Engineer: How does a binder grip a site where exposed hydrophobic side chains lie between acidic and basic ones? That is the problem posed by this thioredoxin-like fold domain-containing protein from Vairimorpha.

The target sequence is: MFTRKSDCTTFDKVKSYVEKLNEDVLLIFGSTKCPPCRELSRFLDNYNTEKEFVIIDLKKPDFKDMDICREKYGLTAFPTYIVVDKDMNKKIMEIGYKGEEYFEKFINTHFK

The starting nanobody is: EVQLVESGGGLVQAGGSLRLSCVASGITISRAYMAWYRQPPGNERDWVATIFSRRTRYADSVKGRFTVSRDNAKNTLYLQMNSLEPEDTATYYCWDFDNDIWGQGTLVTVSS

Computed backbone of the complex, before any changes:
Amino acid sequence: MFTRKSDCTTFDKVKSYVEKLNEDVLLIFGSTKCPPCRELSRFLDNYNTEKEFVIIDLKKPDFKDMDICREKYGLTAFPTYIVVDKDMNKKIMEIGYKGEEYFEKFINTHFK
Amino acid sequence: EVQLVESGGGLVQAGGSLRLSCVASGITISRAYMAWYRQPPGNERDWVATIFSRRTRYADSVKGRFTVSRDNAKNTLYLQMNSLEPEDTATYYCWDFDNDIWGQGTLVTVSS
């Protein structure tokens, strides 16, 4: 079971939540104008897993600090998934939605 | 209106036990991501424990002594604290991830 938070509008707010969660968190960077991002979102809406983790969705235009994150993490395309620790340090990064099976493998590798 | 109210704090001798309660209103906590924090006198808030679905996590300093749980019928989060030590003296707060709210706290004083 996982939970998604999609209403963080600034990087400082994201950082505040990740610090309070005090564990590894999955950041998903995207855009409302991104068809692969919508495909991922539809998959996640119906995804059932025994893994227990948190997703923070960071989508243009609502997320205002995309330029800060591009510089910090090296974003080049959407969607991009980044596992960060409690201090916002990147542990692993995947660029692009490569389908449900690949996404499940990614989750199973990095979350218990 | 969403509110969290902690109770159950008090003065206890070292080696003793207390159970703290966090009663939620305006939200349903049955599957919520929630945590206990504590703030020792003159210090910052420190993470104590997290509950999300079936997963619980604990700070190393409290593992084996503290247990987080919830009663869905009472919409209440609990922290059972056993084998209390003077270092556990703090104001204890519950936190809700989805709404980013804290309770007002309950003071626990452990005397030697």

Analyst: The structures and binding changes discussed here are computational predictions, not observations. Numbering runs sequentially along each chain, without an antibody scheme. On the target, Y17, L21 and V54 form a hydrophobic patch, E23 and E52 supply negative charge, and K5, K13 and K20 supply positive charge.

Engineer: With the starting nanobody as the incumbent, what does R55S+D100W do?

Analyst: It ranks far lower, with no reliable pose. In the incumbent, CDR2's R55 forms salt bridges with target E23 and E52, while CDR3's D100 pairs with target K13 and K20. Both swaps remove a complementary charge, so either could be responsible.

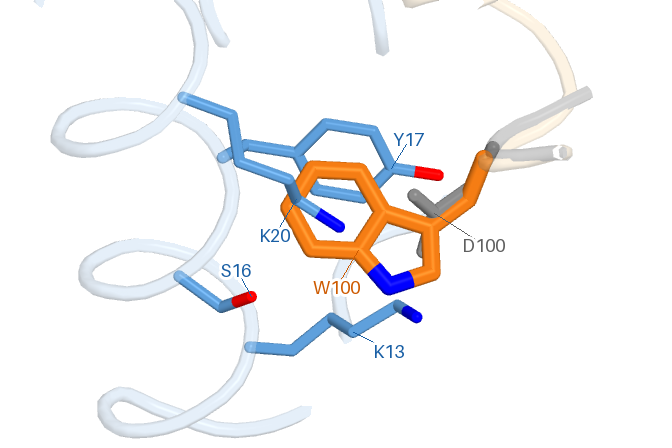
Binder D100W is overlaid on the earlier pose, with the old side chain gray, the new one orange, and target K13, S16, Y17 and K20 blue. Here and below, any dashes link polar atoms that lie close in one sampled model; a bond that most other predictions lack is treated as absent in the text.

Engineer: What about R31K+Y33W, both in CDR1?

Analyst: The calculation strongly disfavors it and cannot place the binder confidently. Binder R31 rests on target M1, while binder Y33 lies against target L21, E23 and V54, hydrogen-bonding to E23 and the L21 backbone. Tryptophan is bulkier and lacks the hydroxyl, a plausible cause, though its effect is not isolated.

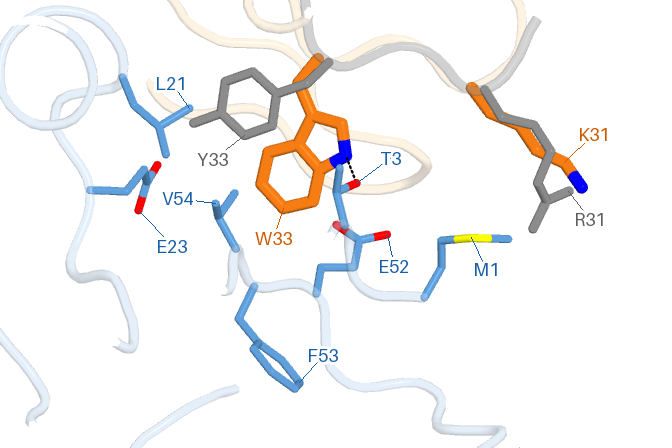
Binder R31K+Y33W is shown with target M1, L21, E23 and V54.

Engineer: And R57Y alone, in CDR2?

Analyst: The modelled interface deteriorates sharply, leaving no trustworthy pose. Binder R57 makes a salt bridge with target E23 and hydrogen-bonds to the backbone of target L21 and N22. A neutral tyrosine probably cannot replace that combination of charge and hydrogen-bond donors.

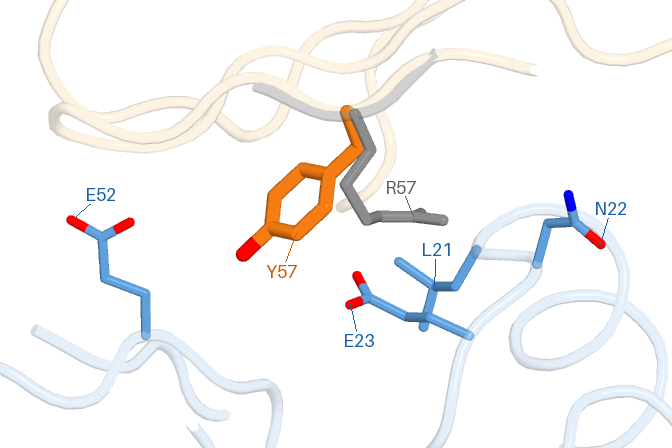
Binder R57Y is overlaid on the earlier pose beside target L21, N22, E23 and E52.

Engineer: How does F52R+D98S fare?

Analyst: It ranks lower. CDR2's F52 covers target M1, F2 and T3, whereas the arginine turns to target E23 and E52. Binder R55 loses its salt bridges to those same glutamates, suggesting that the arginines compete. In CDR3, serine keeps the backbone hydrogen bond that D98 makes to target K5.

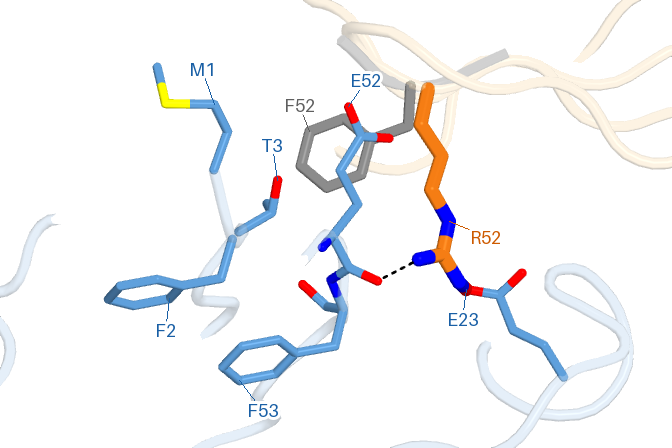
Binder F52R is shown with target M1, F2, T3, E23 and E52.

Engineer: What happens with S53W+F97V?

Analyst: This design underperforms badly in silico, and its placement is uncertain. CDR2's small S53 touches target M1 and hydrogen-bonds to target E52. CDR3's F97 nestles among target T3, K5, Y17, L21 and V54. Tryptophan may crowd the first spot, and valine may underfill the second.

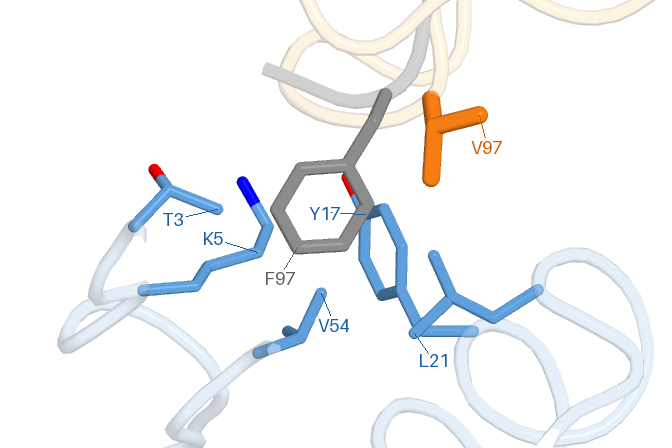
Binder F97V is overlaid on the earlier pose among target T3, K5, Y17, L21 and V54.

Engineer: And R31V+F97G?

Analyst: It is disfavored by the calculation. Valine still touches target M1, but glycine gives up the ring's packing and makes only a backbone hydrogen bond to target Y17. The binder shifts, losing the links from its D98 to target K5 and its D100 to target K13. The ring may therefore help position its neighbors.

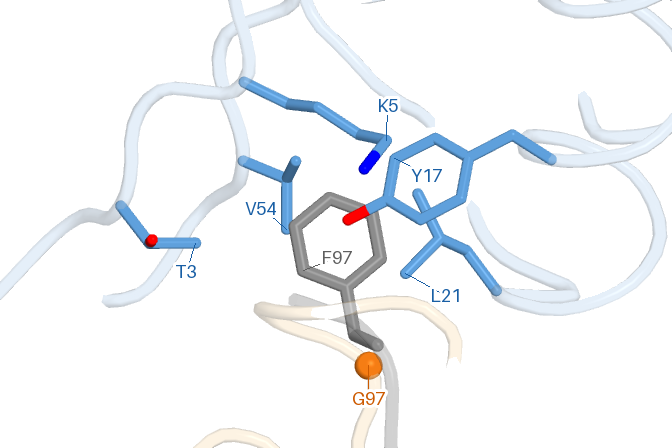
Binder F97G is shown with target T3, K5, Y17, L21 and V54.

Engineer: What does F52V+F97L give?

Analyst: It is predicted to destabilize the complex greatly, and no dependable pose emerges. Both binder positions stay hydrophobic, but smaller, branched side chains may not reproduce the broad contact of flat rings with the target's first strand and hydrophobic patch. Their separate effects are unknown.

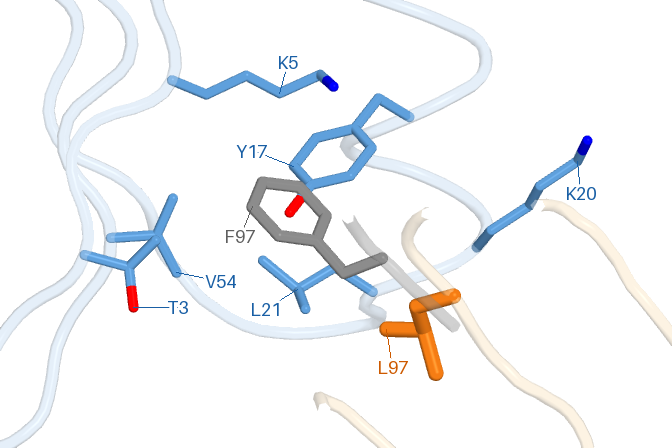
Binder F97L is shown with target T3, K5, Y17, K20, L21 and V54.

Engineer: How about R57A?

Analyst: It ranks far below the incumbent, without a convincing placement. Alanine can neither pair with target E23 nor reach the backbone of target L21 and N22. Since a small residue suffers as tyrosine does, the missing arginine chemistry seems a better explanation than crowding.

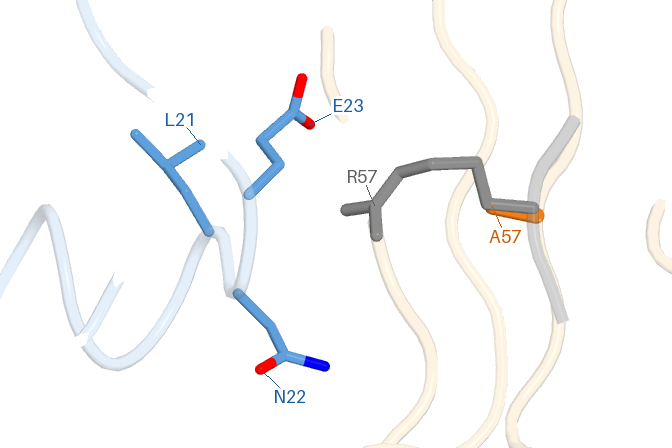
Binder R57A is shown with target L21, N22 and E23.

Engineer: And R31Q+R57G?

Analyst: The modelled interface deteriorates severely, so glutamine's contact with target M1 cannot be judged. Glycine removes the arginine that holds target L21, N22 and E23. Given the single swaps at binder position 57, that loss is probably enough.

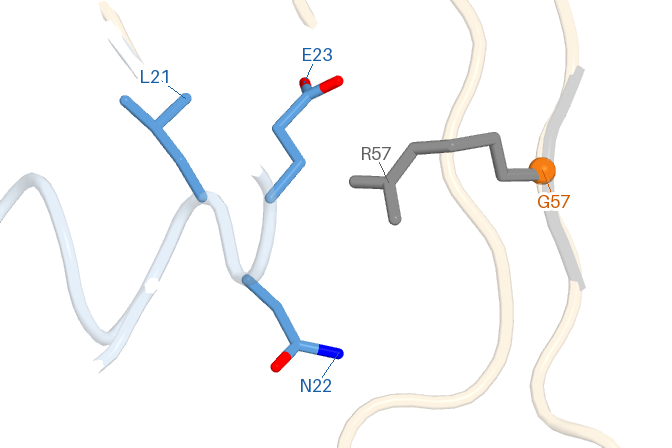
Binder R57G is overlaid on the earlier pose beside target L21, N22 and E23.

Engineer: What does R55K do by itself?

Analyst: It underperforms in silico. Lysine still lies against target E52 but loses arginine's salt bridges to E23 and E52, along with its backbone hydrogen bond. Neighboring binder residues S53 and R54 also lose hydrogen bonds to E52. Positive charge alone appears insufficient, perhaps because arginine's longer, forked side chain organizes this loop.

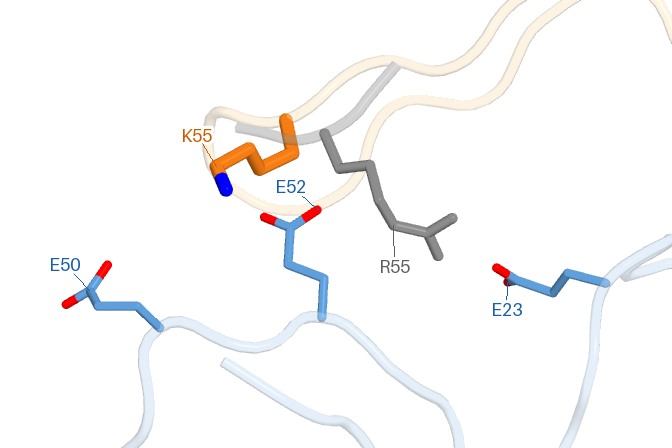
Binder R55K is shown with target E23, E50 and E52.

Engineer: And F97E?

Analyst: The calculation heavily disfavors it and settles on no clear pose. Although target K5 is nearby, glutamate would put a charge where the ring meets target Y17, L21 and V54. Stripping water from a carboxylate there is likely to be costly.

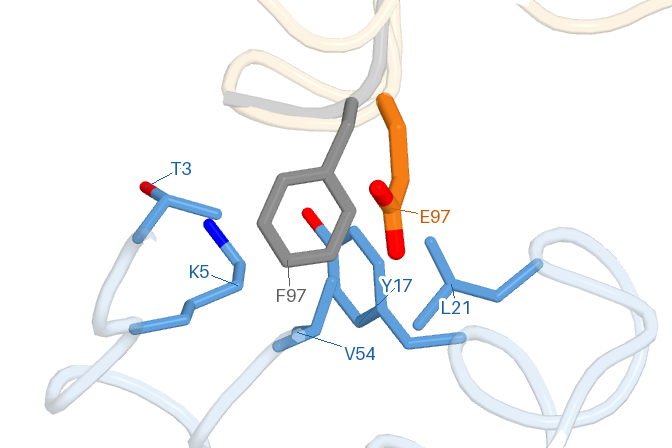
Binder F97E is overlaid on the earlier pose among target T3, K5, Y17, L21 and V54.

Engineer: Where does Y33N+F52I land?

Analyst: It ranks far lower, with its pose unresolved. Asparagine is polar but probably too short to copy tyrosine's bonds to target L21 and E23. Isoleucine lacks the flat face that covers target M1, F2 and T3. Either loss could matter.

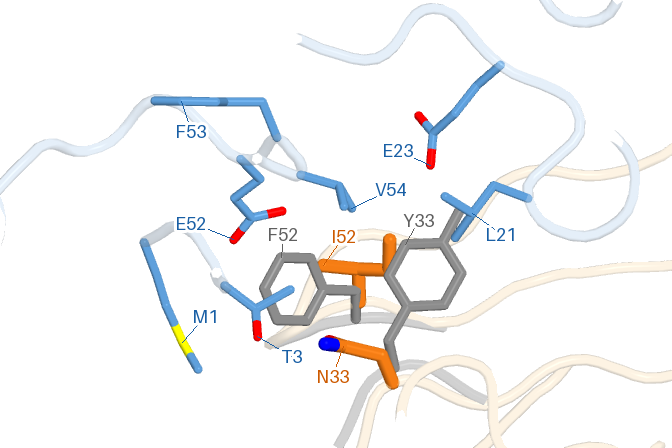
Binder Y33N+F52I is overlaid on the earlier pose near target M1, T3, L21, E23 and V54.

Engineer: What about R31L+D100A?

Analyst: A large destabilization of the complex is predicted, and the new contacts cannot be trusted. Leucine could in principle still touch target M1, but alanine cannot form aspartate's salt bridges with target K13 and K20. That makes D100A the likelier cause, though no design changes it alone.

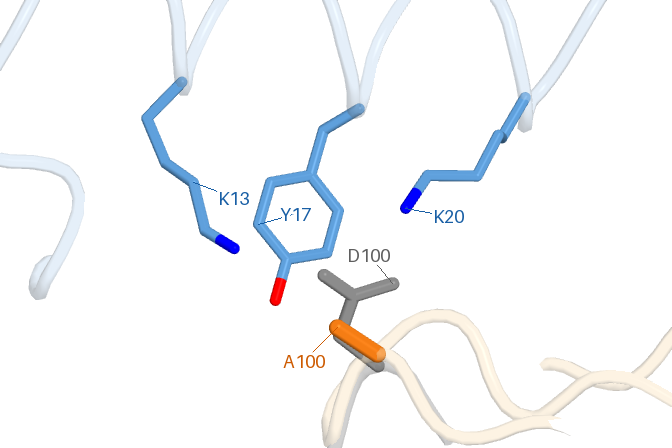
Binder D100A is overlaid on the earlier pose beside target K13, Y17 and K20.

Engineer: And S53Y+R55F?

Analyst: It underperforms by a wide margin in silico, with no credible pose. Binder S53 and R55 make polar contacts with target E52, and R55 also pairs with target E23. Large neutral rings probably suit that acidic surface poorly.

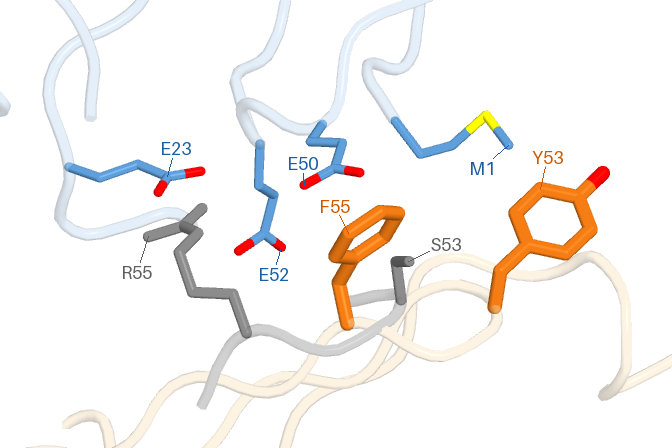
Binder S53Y+R55F is shown with target M1, E23, E50 and E52.

Engineer: How does R31T+S53G fare?

Analyst: It ranks higher and becomes the incumbent. Threonine only grazes target M1, where arginine packed, and glycine gives up serine's hydrogen bond to target E52 and most of its contact with M1. Binder R55 trades its salt bridge with E52 for a hydrogen bond to that residue's backbone. These contacts do not clearly explain the gain. Glycine may let the loop settle differently, but neither swap can be credited alone.

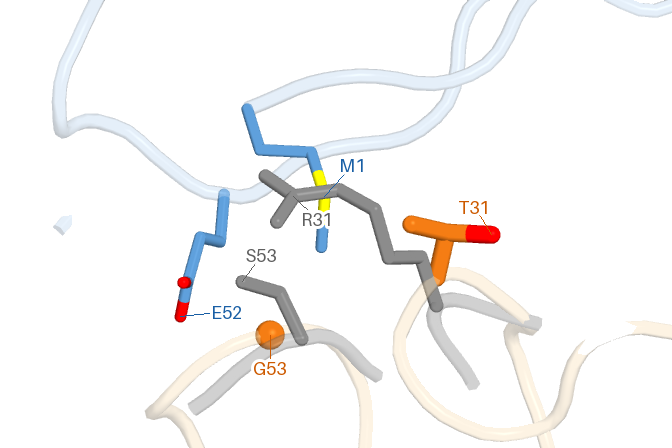
Binder R31T+S53G is shown with target M1 and E52.

Engineer: What does adding D98Q to that design do?

Analyst: The modelled interface improves, and the swap is carried forward. In the incumbent, binder D98 hydrogen-bonds to target T3 and, through its own backbone, to target K5. Glutamine keeps these bonds and adds one to the backbone of target R4. Its extra reach and amide donor plausibly suit this strand.

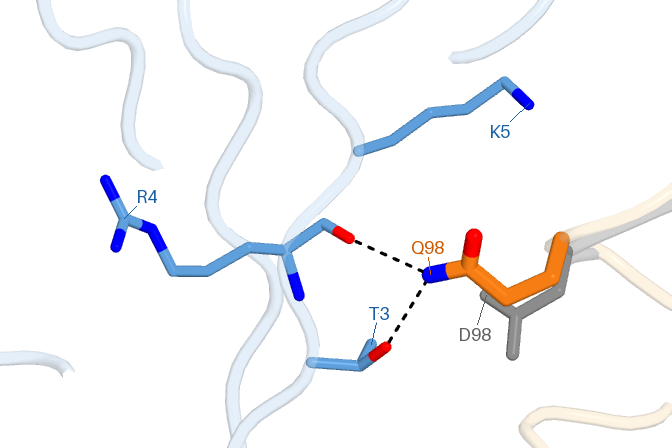
Binder D98Q is shown with target T3, R4 and K5.

Engineer: And Y33F+F97I on top of that?

Analyst: It is strongly disfavored by the calculation and has no reliable pose, so the incumbent stands. Phenylalanine lacks the hydroxyl that binder Y33 offers to target L21 and E23, while isoleucine removes the ring from the hydrophobic patch. The two effects cannot be separated.

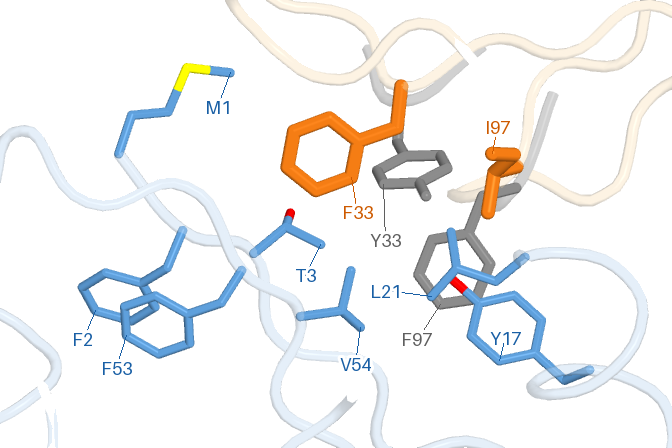
Binder Y33F+F97I is shown with target M1, T3, Y17, L21 and V54.

Engineer: Which design is best overall?

Analyst: The one carrying R31T+S53G+D98Q, which ranks far higher than the start and has a confidently predicted interface.

Its sequence is: EVQLVESGGGLVQAGGSLRLSCVASGITISTAYMAWYRQPPGNERDWVATIFGRRTRYADSVKGRFTVSRDNAKNTLYLQMNSLEPEDTATYYCWDFQNDIWGQGTLVTVSS

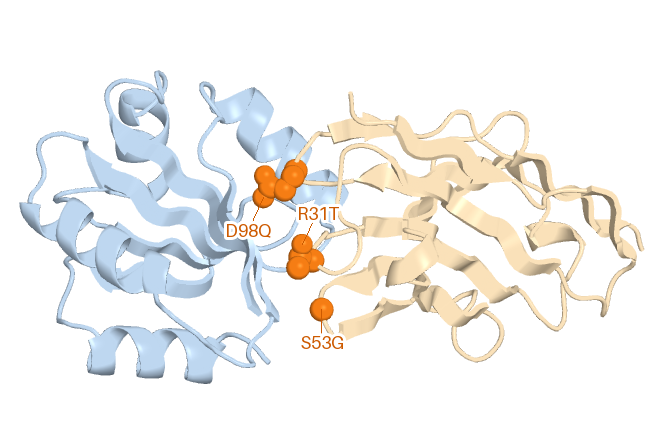
The whole final complex shows the target in pale blue and the binder in pale orange, with R31T+S53G+D98Q marked by orange spheres.

Engineer: So what does this target want from a binder?

Analyst: The predictions favor aromatic packing bordered by well-placed polar groups. Binder F97 covers the patch around target Y17, L21 and V54, binder Y33 combines packing with hydrogen bonds, and binder F52 lies on the target's first strand. Arginines at binder positions 55 and 57 engage target E23 and nearby backbone, while binder D100 pairs with target K20. Single swaps support keeping R55, R57 and F97, whereas the case for Y33, F52 and D100 rests on paired swaps.

Around that core, the calculation favors glutamine at binder position 98, and threonine at 31 together with glycine at 53. It disfavors a negative charge at 97 and replacing either key arginine, even with lysine at 55. Designs that shrink the aromatics, remove the acid at 100, add an arginine at 52 or put a bulky ring at 53 also rank lower.